# Shaping a minibinder against Spx

A surface that mixes carboxylates, amides and hydrocarbon sets a binder competing tasks: it must cover the nonpolar groups while leaving the polar ones with partners, whether protein or water. The site considered here, on the transcriptional regulator Spx from Enterococcus pseudoavium, posed this problem for a helical minibinder of 67 residues.

Target sequence: MIKLYGSASCNSCRKAQAWLEAQEVNFEARDIIINPLAQQDLADLLALTETGTEEIIATRSKVYHKFTIDFNELSLEELTEVITDNPGLLKRPIITDGVNLQIGYNEAELQQFVAETEESKQSPGILYYWELEQESLV

Starting binder: QSEEEAERLLLRIFFRMVRKNGLDPEEAYARFRERFAERLGDSESFPSPGFFFRFLREFIREEKAKQ

Modelled complex:
């Protein structure tokens, strides 16, 4: 399952979501302001990075520059809390399928998710919905 | 708990990075544990993900230079 982490105010997030929708692949969008990352969600993302915390933190953001701490010194718990309190610290969008990780909107790199999800373009959810409609008419 | 999640994270990162860089996981783990214990000294707290990544990348760079 492809997951897109973003926010409503993020233009690049909207571009990434529109791109995925145009490819007709299955994905789940999550607004990190409405549904903040749990500690395990952050752990799962960090486990896919090459350089860790610095790879996912928006060091060029205005919110980042209000801090005087070294984010690399924050524990997993502390990092989760500070991102929850300050969602702008997290780079957006983040796209993952649990194996691959992409940070930011890059159409050429997003192709990696299309090739891996080609078989899931079938619409089994349409068949499932039809079955539920039949049962409820009984 | 929180510490178990942090430990599992560090182990997942270690094995992924070591395999990606062509090192033998079992041999690398034994050497890494020794050097990591020396770096931590008497600290019983788990390291931050950021510190761990920097230390691991340095370890891998040095291990590859020996090959």
């Amino acid at each position: 399952m492809i997951k897109l982490y973003g926010s409503a105010s993020c233009n690049s997030c909207r571009k990434a979501q529109a791109w995925l929708e145009a490819q007709e692949v299955n994905f789940e969008a999550r607004d990190i302001i409405i549904n903040p990352l749990a500690q395990q969600d952050l752990a799962d993302l960090l486990a896919l990075t090459e350089t860790g915390t610095e790879e996912i933190i928006a060091t060029r953001s205005k919110v980042y520059h209000k801090f005087t701490i070294d984010f690399n010194e924050l524990s997993l718990e502390e990092l989760t809390e500070v991102i929850t309190d300050n969602p702008g610290l997290l780079k957006r969008p983040i796209i993952t399928d649990g194996v691959n990780l992409q940070i930011g909107y890059n159409e050429a790199e997003l192709q990696q998710f299309v090739a891996e999800t080609e078989e899931s373009k079938q619409s089994p959810g349409i068949l499932y919905y039809w079955e539920l409609e039949q049962e409820s008419l009984v | 708990q929180s510490e178990e999640e942090a430990e599992r994270l560090l182990l997942r990162i270690f094995f992924r990075m070591v395999r990606k860089n062509g090192l033998d996981p079992e041999e690398a783990y034994a050497r890494f544990r020794e050097r990591f214990a020396e770096r931590l000294g008497d600290s019983e707290s788990f390291p931050s993900p950021g510190f761990f990544f920097r230390f691991l990348r340095e370890f891998i760079r040095e291990e590859k230079a020996k090959q």

All structures and changes in binding described here were predictions from a computational model that scored the interfaces, and none was measured.

In the starting model, the binder's first helix lay along the target from Gln39 to Glu50. Its third helix and the preceding loop met the target around Leu46, Thr49 to Glu54, and Asn72 to Leu76. Each step made a swap in the binder and compared the result with the incumbent, the best design up to that point.

## 1. p.Glu5Pro

The swap p.Glu5Pro ranked lower than the starting design. Glu5, in the binder's first helix, had formed a hydrogen bond with target Gln39, and the variant could not be placed reliably on the target. Proline lacks a polar side chain and restricts the backbone, and either property may have contributed.

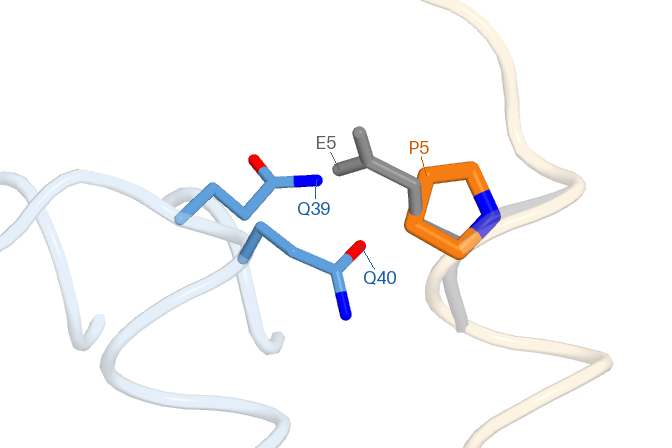
The p.Glu5Pro variant laid onto the earlier pose near target Gln39 and Gln40, with the old side chain gray, the new one orange and target residues blue. These views use one predicted model apiece and draw its polar contacts as dashes; the text goes by what most predictions agree on, which may be fewer bonds.

## 2. p.Arg16Phe

With p.Arg16Phe, the modelled interaction became much weaker. From the first helix, Arg16 had hydrogen-bonded to the backbone of target Ala47 and Thr49, rested against Leu48 and formed a salt bridge with Glu50. Phenylalanine offers neither charge nor side-chain donors, which probably explains why no dependable binding arrangement emerged.

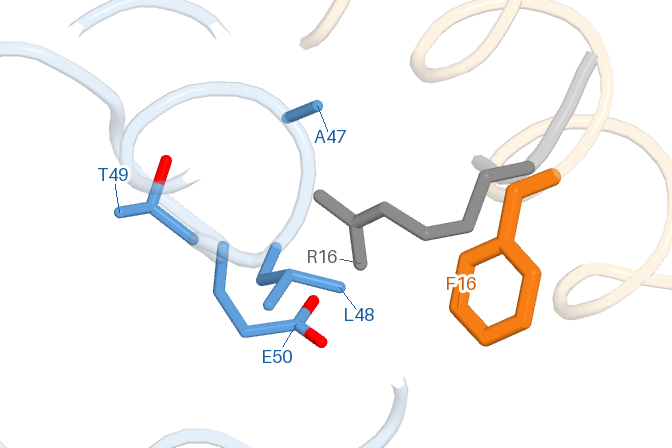
The p.Arg16Phe variant on the earlier pose, beside target Ala47, Leu48, Thr49 and Glu50.

## 3. p.Glu5Ser

The swap p.Glu5Ser was predicted to be severely damaging, and left the binder's position uncertain. Serine can form hydrogen bonds, but it may have been too short to reach target Gln39 as glutamate had. It also offers little surface for packing and favors helices less.

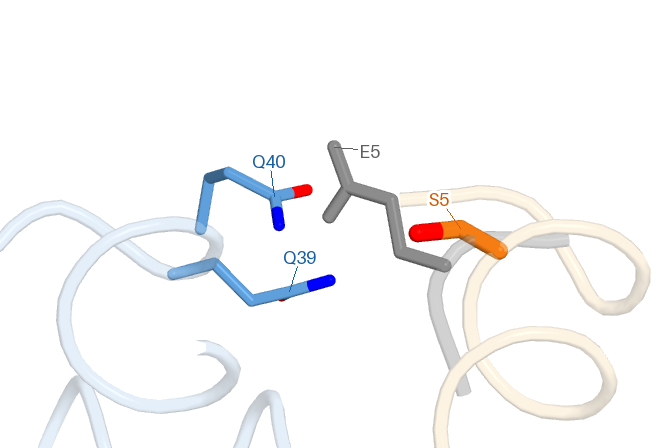
The p.Glu5Ser variant superimposed on the earlier pose, near target Gln39 and Gln40.

## 4. p.Glu5Phe

Introducing p.Glu5Phe left the ranking about where it was, and the incumbent stayed. The hydrogen bond to target Gln39 gave way to ring packing against Gln39, Gln40, Ala43 and Leu76, while binder Ser48 lost touch with target Leu74. The added surface apparently made up for these losses, suggesting that position 5 need not be polar.

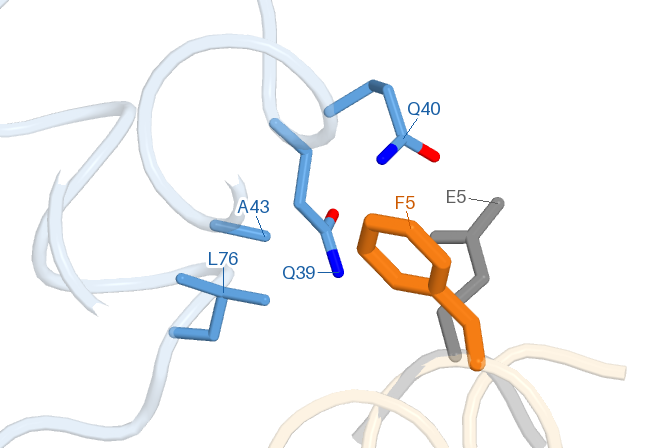
The site of p.Glu5Phe among target Gln39, Gln40, Ala43 and Leu76, with the old binder laid onto the new pose.

## 5. p.Phe51Thr

The p.Phe51Thr variant came out far behind in the prediction, with no well-defined complex. Phe51, in the binder's third helix, had made a backbone-to-backbone hydrogen bond with target Asn72. Threonine has the same backbone groups, so that contact does not explain the result. The ring may instead have supported the binder's own fold.

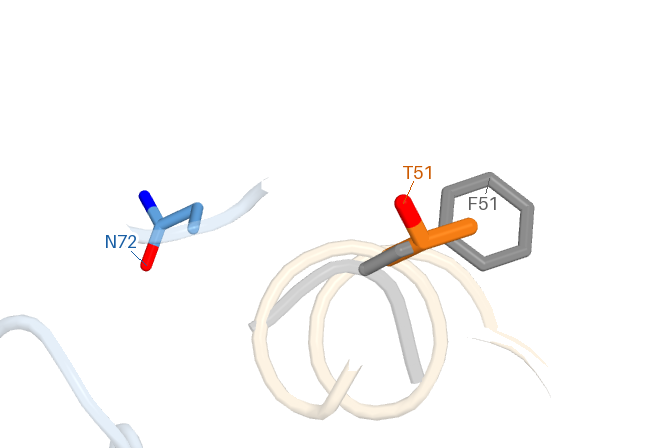
The p.Phe51Thr variant placed on the earlier pose, next to target Asn72.

## 6. p.Ser48Leu

By the score, p.Ser48Leu was greatly inferior. Ser48, in the loop before the binder's third helix, had hydrogen-bonded to the backbone of target Asn72 and nestled against Glu73 and Leu74. The variant had no reliable placement. Leucine removed the hydroxyl and added branched bulk, probably a poor match for such a close approach to the target's main chain.

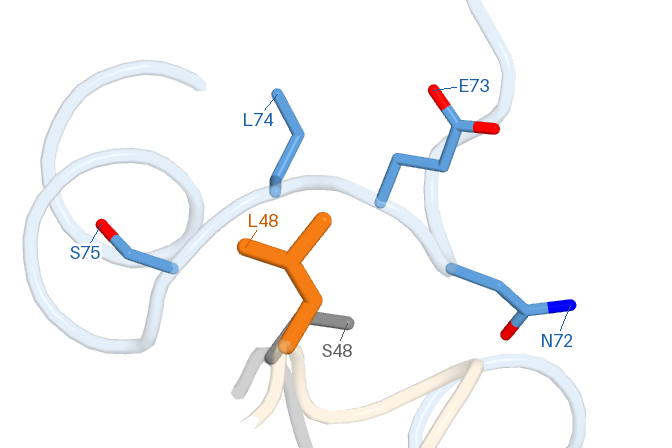
The p.Ser48Leu variant on the earlier pose, alongside target Asn72, Glu73, Leu74 and Ser75.

## 7. p.Leu9Ser

After p.Leu9Ser, the design ranked far lower. Leu9 had projected from the first helix onto a hydrophobic patch formed by target Ala43, Leu46, Ala47 and Leu76. A small, polar serine would cover little of this hydrocarbon, a likely reason why the model could no longer seat the binder with confidence.

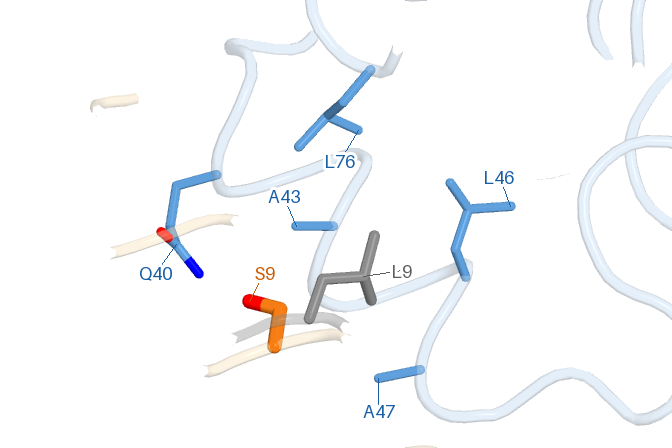
The p.Leu9Ser variant laid onto the earlier pose, facing target Gln40, Ala43, Leu46, Ala47 and Leu76.

## 8. p.Lys20Arg

The swap p.Lys20Arg weakened the modelled interaction. Lys20, in the first helix, had formed a salt bridge with target Glu50, and the variant gave no trustworthy complex. Since arginine kept the positive charge, the contacts leave this result unexplained. Its broader head may have fitted poorly beside binder Arg16, which engaged the same glutamate.

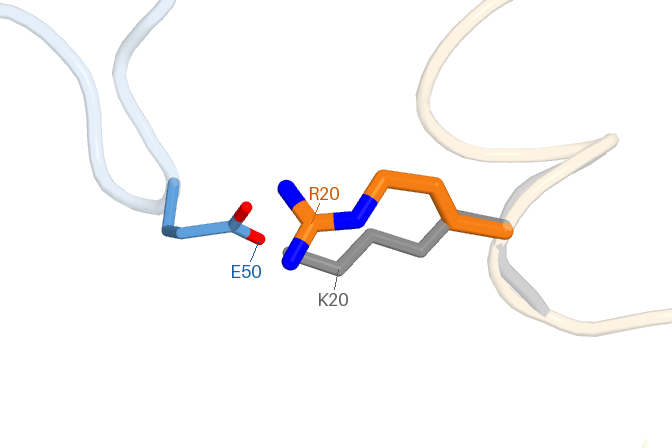
The p.Lys20Arg variant superimposed on the earlier pose, near target Glu50.

## 9. p.Met17Leu

The swap p.Met17Leu was predicted to be advantageous and was carried forward. Met17, in the first helix, had only grazed target Thr49 and Glu50, whereas leucine settled against Glu50.

The interface also spread to the target's C-terminal tail. Binder Glu7 gained hydrogen bonds to target Ser136 and the backbone of Leu137, and binder Tyr29 met Leu137. Meanwhile, binder Ser48 left target Leu74, and binder Phe51 lost its bond to target Asn72. The benefit may therefore have come from the wider rearrangement as well as the local fit.

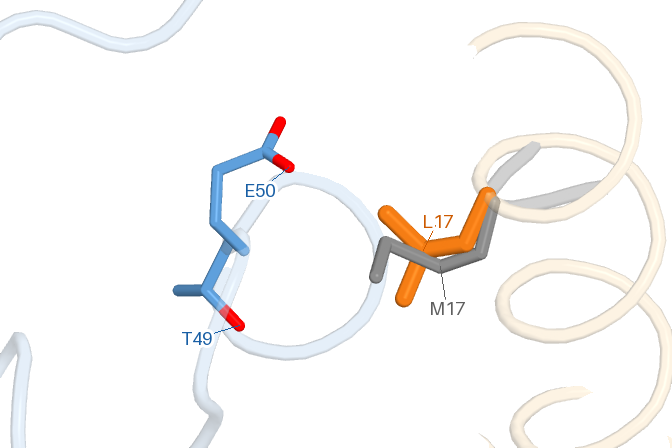
The site of p.Met17Leu by target Thr49 and Glu50, with the old binder laid onto the new pose.

## 10. p.Arg16Tyr

Against the new incumbent, p.Arg16Tyr came out far behind and yielded no convincing placement. Here Arg16 had bonded to the backbone of target Leu48 and Thr49, leaned on Leu48 and paired with Glu50. Tyrosine's hydroxyl evidently could not stand in for guanidinium. Together with step 2, this suggested a need for a flexible, positively charged hydrogen-bond donor.

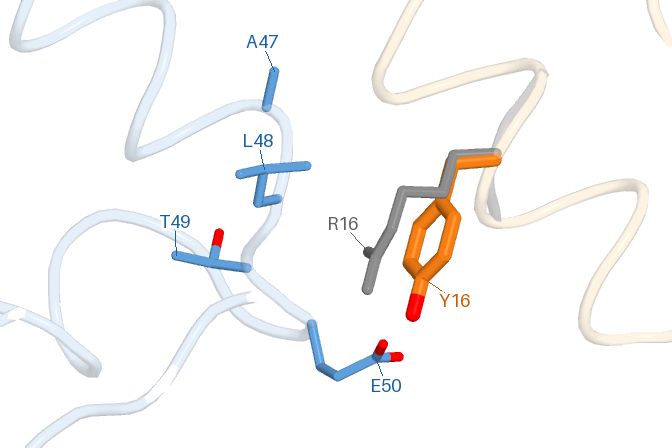
The p.Arg16Tyr variant on the earlier pose, beside target Ala47, Leu48, Thr49 and Glu50.

## 11. p.Ser48Arg

The p.Ser48Arg design was inferior by the score. Arginine kept serine's packing against target Glu73, but the hydrogen bond moved from the backbone of Asn72 to that of Glu73. Binder Phe51 also came against target Glu73, while binder Glu7 lost its hold on target Ser136 and Leu137. A long donor could thus find a partner here, but seemingly at a cost to the fit elsewhere.

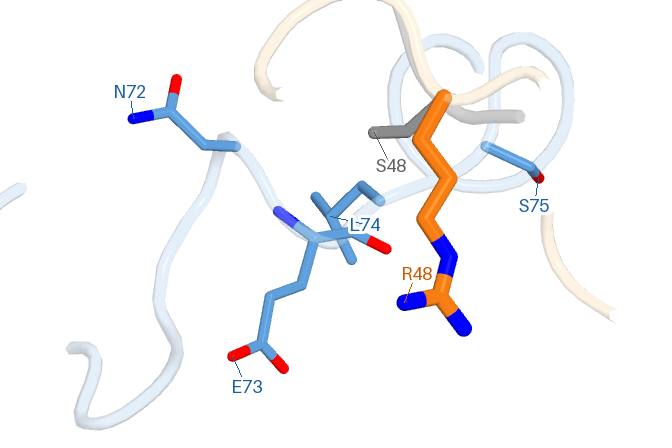
Close-up of p.Ser48Arg with target Asn72, Glu73, Leu74 and Ser75.

## 12. p.Glu5Phe

Applied to the incumbent containing Leu17, p.Glu5Phe was predicted to be tolerated without a clear gain, and was not kept. The ring again traded the hydrogen bond to target Gln39 for packing on Gln39, Gln40, Ala43 and Leu76. Binder Glu7 lost contact with target Ser136, and binder Leu9 with target Leu46, so the bulky ring may have cost as much as it contributed.

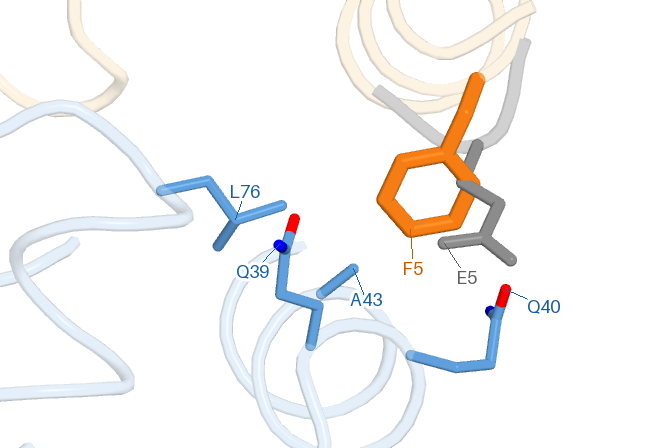
Close-up of p.Glu5Phe among target Gln39, Gln40, Ala43 and Leu76.

## 13. p.Ser48Leu

On the same background, p.Ser48Leu made the modelled interaction far weaker. Serine had still been bonding to the backbone of target Asn72 and touching Glu73, and with leucine the placement again became unreliable. That leucine fared worse than arginine suggested that both small size and hydrogen bonding mattered at this position.

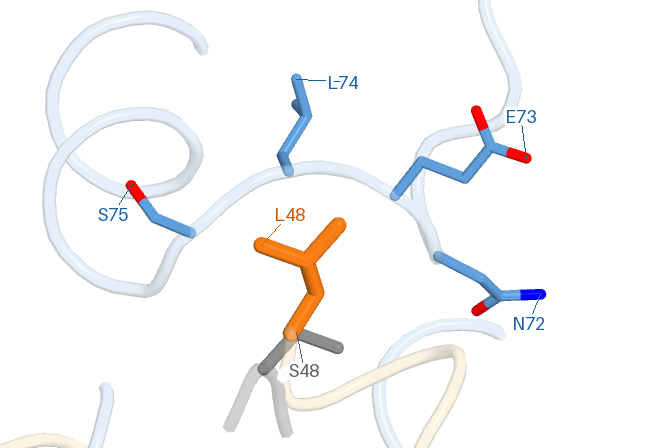
Close-up of p.Ser48Leu with target Asn72, Glu73, Leu74 and Ser75.

## 14. p.Gly50Pro

The swap p.Gly50Pro ranked far below the incumbent, with no credible binding arrangement. Gly50, near the start of the binder's third helix, had only brushed target Thr53 and Asn72, so lost contacts explain little. Proline's ring may have crowded the target or distorted the backbone just after binder Pro49.

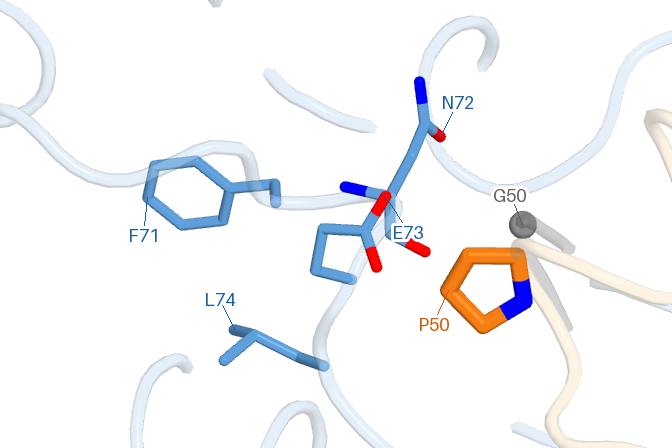
The p.Gly50Pro variant laid onto the earlier pose, near target Phe71, Asn72, Glu73 and Leu74.

## 15. p.Glu7Leu

With p.Glu7Leu, the prediction was essentially unchanged, and the incumbent was retained. Glu7, in the first helix, had touched and hydrogen-bonded to target Ser136 and bonded to the backbone of Leu137. Leucine lay against target Trp130 instead.

Binder Leu11 moved from target Leu137 to Trp130, and binder Arg12 reached target Ile126. Packing was lost between binder Leu17 and target Glu50, and between binder Tyr29 and target Glu135. The tail seemed able to adopt different arrangements of similar merit.

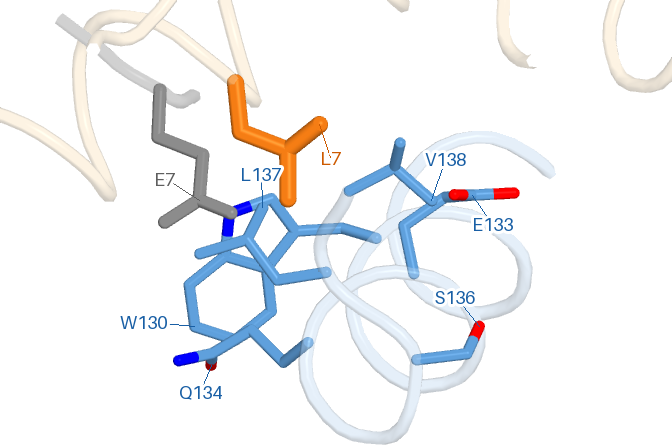
Close-up of p.Glu7Leu with target Trp130, Glu133, Gln134, Ser136, Leu137 and Val138.

## 16. p.Arg33Asn

The swap p.Arg33Asn was predicted to be damaging. Arg33, in the second helix, had lain against target Glu135 and formed a salt bridge with it, while the shorter, neutral asparagine made no consistent contact. The binder shifted, and its Glu7 lost target Ser136 and Leu137. The charge pair had probably helped to position the tail.

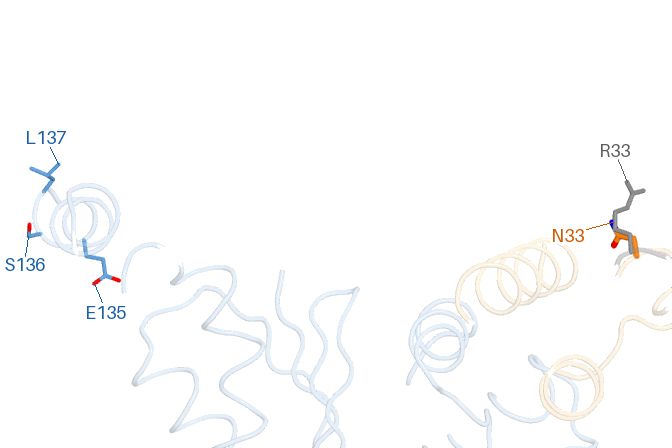
Close-up of p.Arg33Asn near target Glu135, Ser136 and Leu137.

## 17. p.Leu9Met

The p.Leu9Met variant came out ahead in the prediction and became the incumbent. Methionine covered the same target residues as leucine, namely Ala43, Leu46, Ala47 and Leu76, and binder Arg12 gained packing against target Tyr129. The unchanged partners at position 9 do not explain the gain, although a flexible, unbranched chain may have followed the patch more closely. Unlike serine, it preserved the hydrophobic cover.

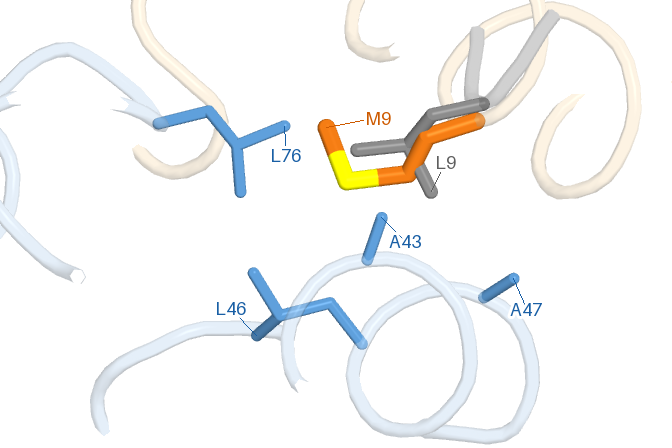
Close-up of p.Leu9Met against target Ala43, Leu46, Ala47 and Leu76.

## 18. p.Glu5Ile

Adding p.Glu5Ile strengthened the modelled interaction, and the swap was kept. Isoleucine replaced the hydrogen bond to target Gln39 with packing on Gln39 and Gln40, while binder Ser2 picked up a bond to that same Gln39. Binder Phe53 gained contact with target Thr49, but binder Arg12, Phe15 and Leu17 parted from target Tyr129, Leu132 and Glu50, respectively.

Isoleucine plausibly supplied the surface that serine lacked, without proline's backbone restriction or phenylalanine's bulk.

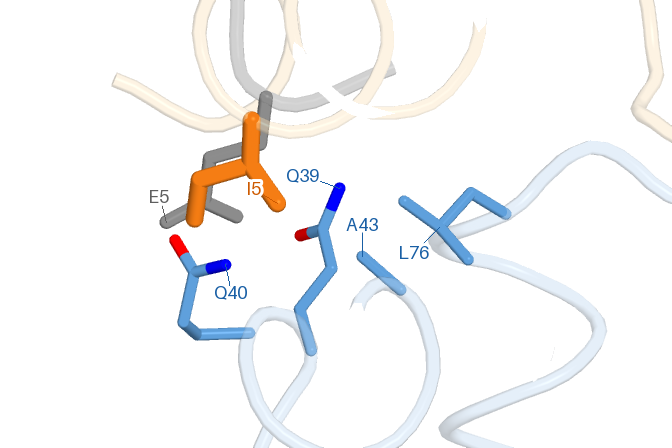
Close-up of p.Glu5Ile with target Gln39, Gln40, Ala43 and Leu76.

## 19. p.Ile13Ala

The swap p.Ile13Ala was superior by the score and was adopted. Ile13, in the first helix, had touched target Leu46 and Ala47, whereas alanine reached only Ala47. Binder Ile5 now met target Leu76 and binder Leu17 regained target Glu50, although binder Phe53 left target Thr49. The smaller, helix-favoring residue may have let the helix sit better, improving contacts on either side.

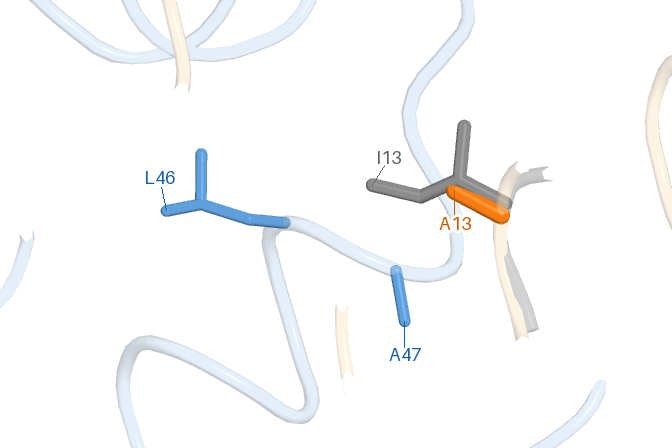
Close-up of p.Ile13Ala beside target Leu46 and Ala47.

## The resulting design

The best design combined p.Met17Leu, p.Leu9Met, p.Glu5Ile and p.Ile13Ala, all in the first helix. It ranked far higher than the starting binder, and its interface was predicted with confidence.

Final binder: QSEEIAERMLLRAFFRLVRKNGLDPEEAYARFRERFAERLGDSESFPSPGFFFRFLREFIREEKAKQ

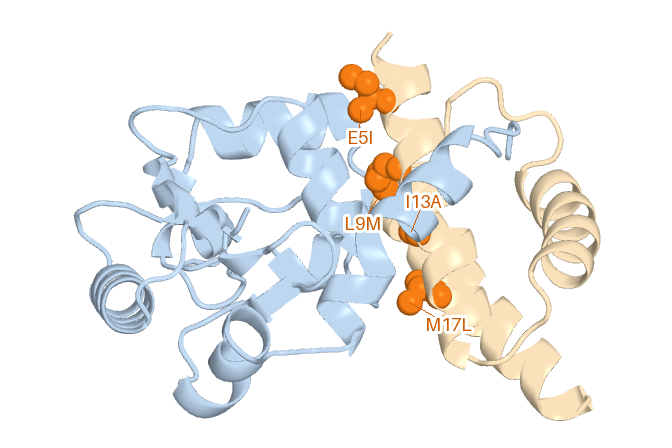
The whole final complex, with the target pale blue, the binder pale orange and the side chains that differ from the start shown as orange spheres.

## What the target wanted from a binder

The predictions favored a first helix with nonpolar side chains of well-matched size. Binder position 9 did best with methionine over target Ala43, Leu46 and Ala47. Position 5 suited isoleucine against target Gln39, Gln40 and Leu76, position 13 a small alanine against target Ala47, and position 17 leucine against target Glu50.

Positive charge bordered this packing. Binder Arg16 served both the backbone of target Ala47 to Thr49 and the carboxylate of Glu50, which also paired with binder Lys20. The salt bridges from binder Arg12 to target Asp44 and from binder Arg57 to target Glu54 were present at the start and the end but were not tested, nor was the packing of binder Pro49 and Phe53. Around the start of the third helix, the predictions favored keeping the small, polar Ser48, along with Gly50 and Phe51.

The target's tail offered additional surface, with its Leu137 meeting binder Leu11, Tyr29, Phe32 and Phe52. Its requirements were less certain: binder position 7 accepted glutamate or leucine, and Arg33 was preferred to asparagine although it was not among the final contacts.

The predictions argued against aromatic rings at binder position 16, serine at 5 or 9, proline at 5 or 50, larger side chains at 48, threonine at 51, and even the conservative change to arginine at 20. Overall, they favored refining the size and shape of the nonpolar face while preserving the polar contacts to the target's backbone and acidic side chains.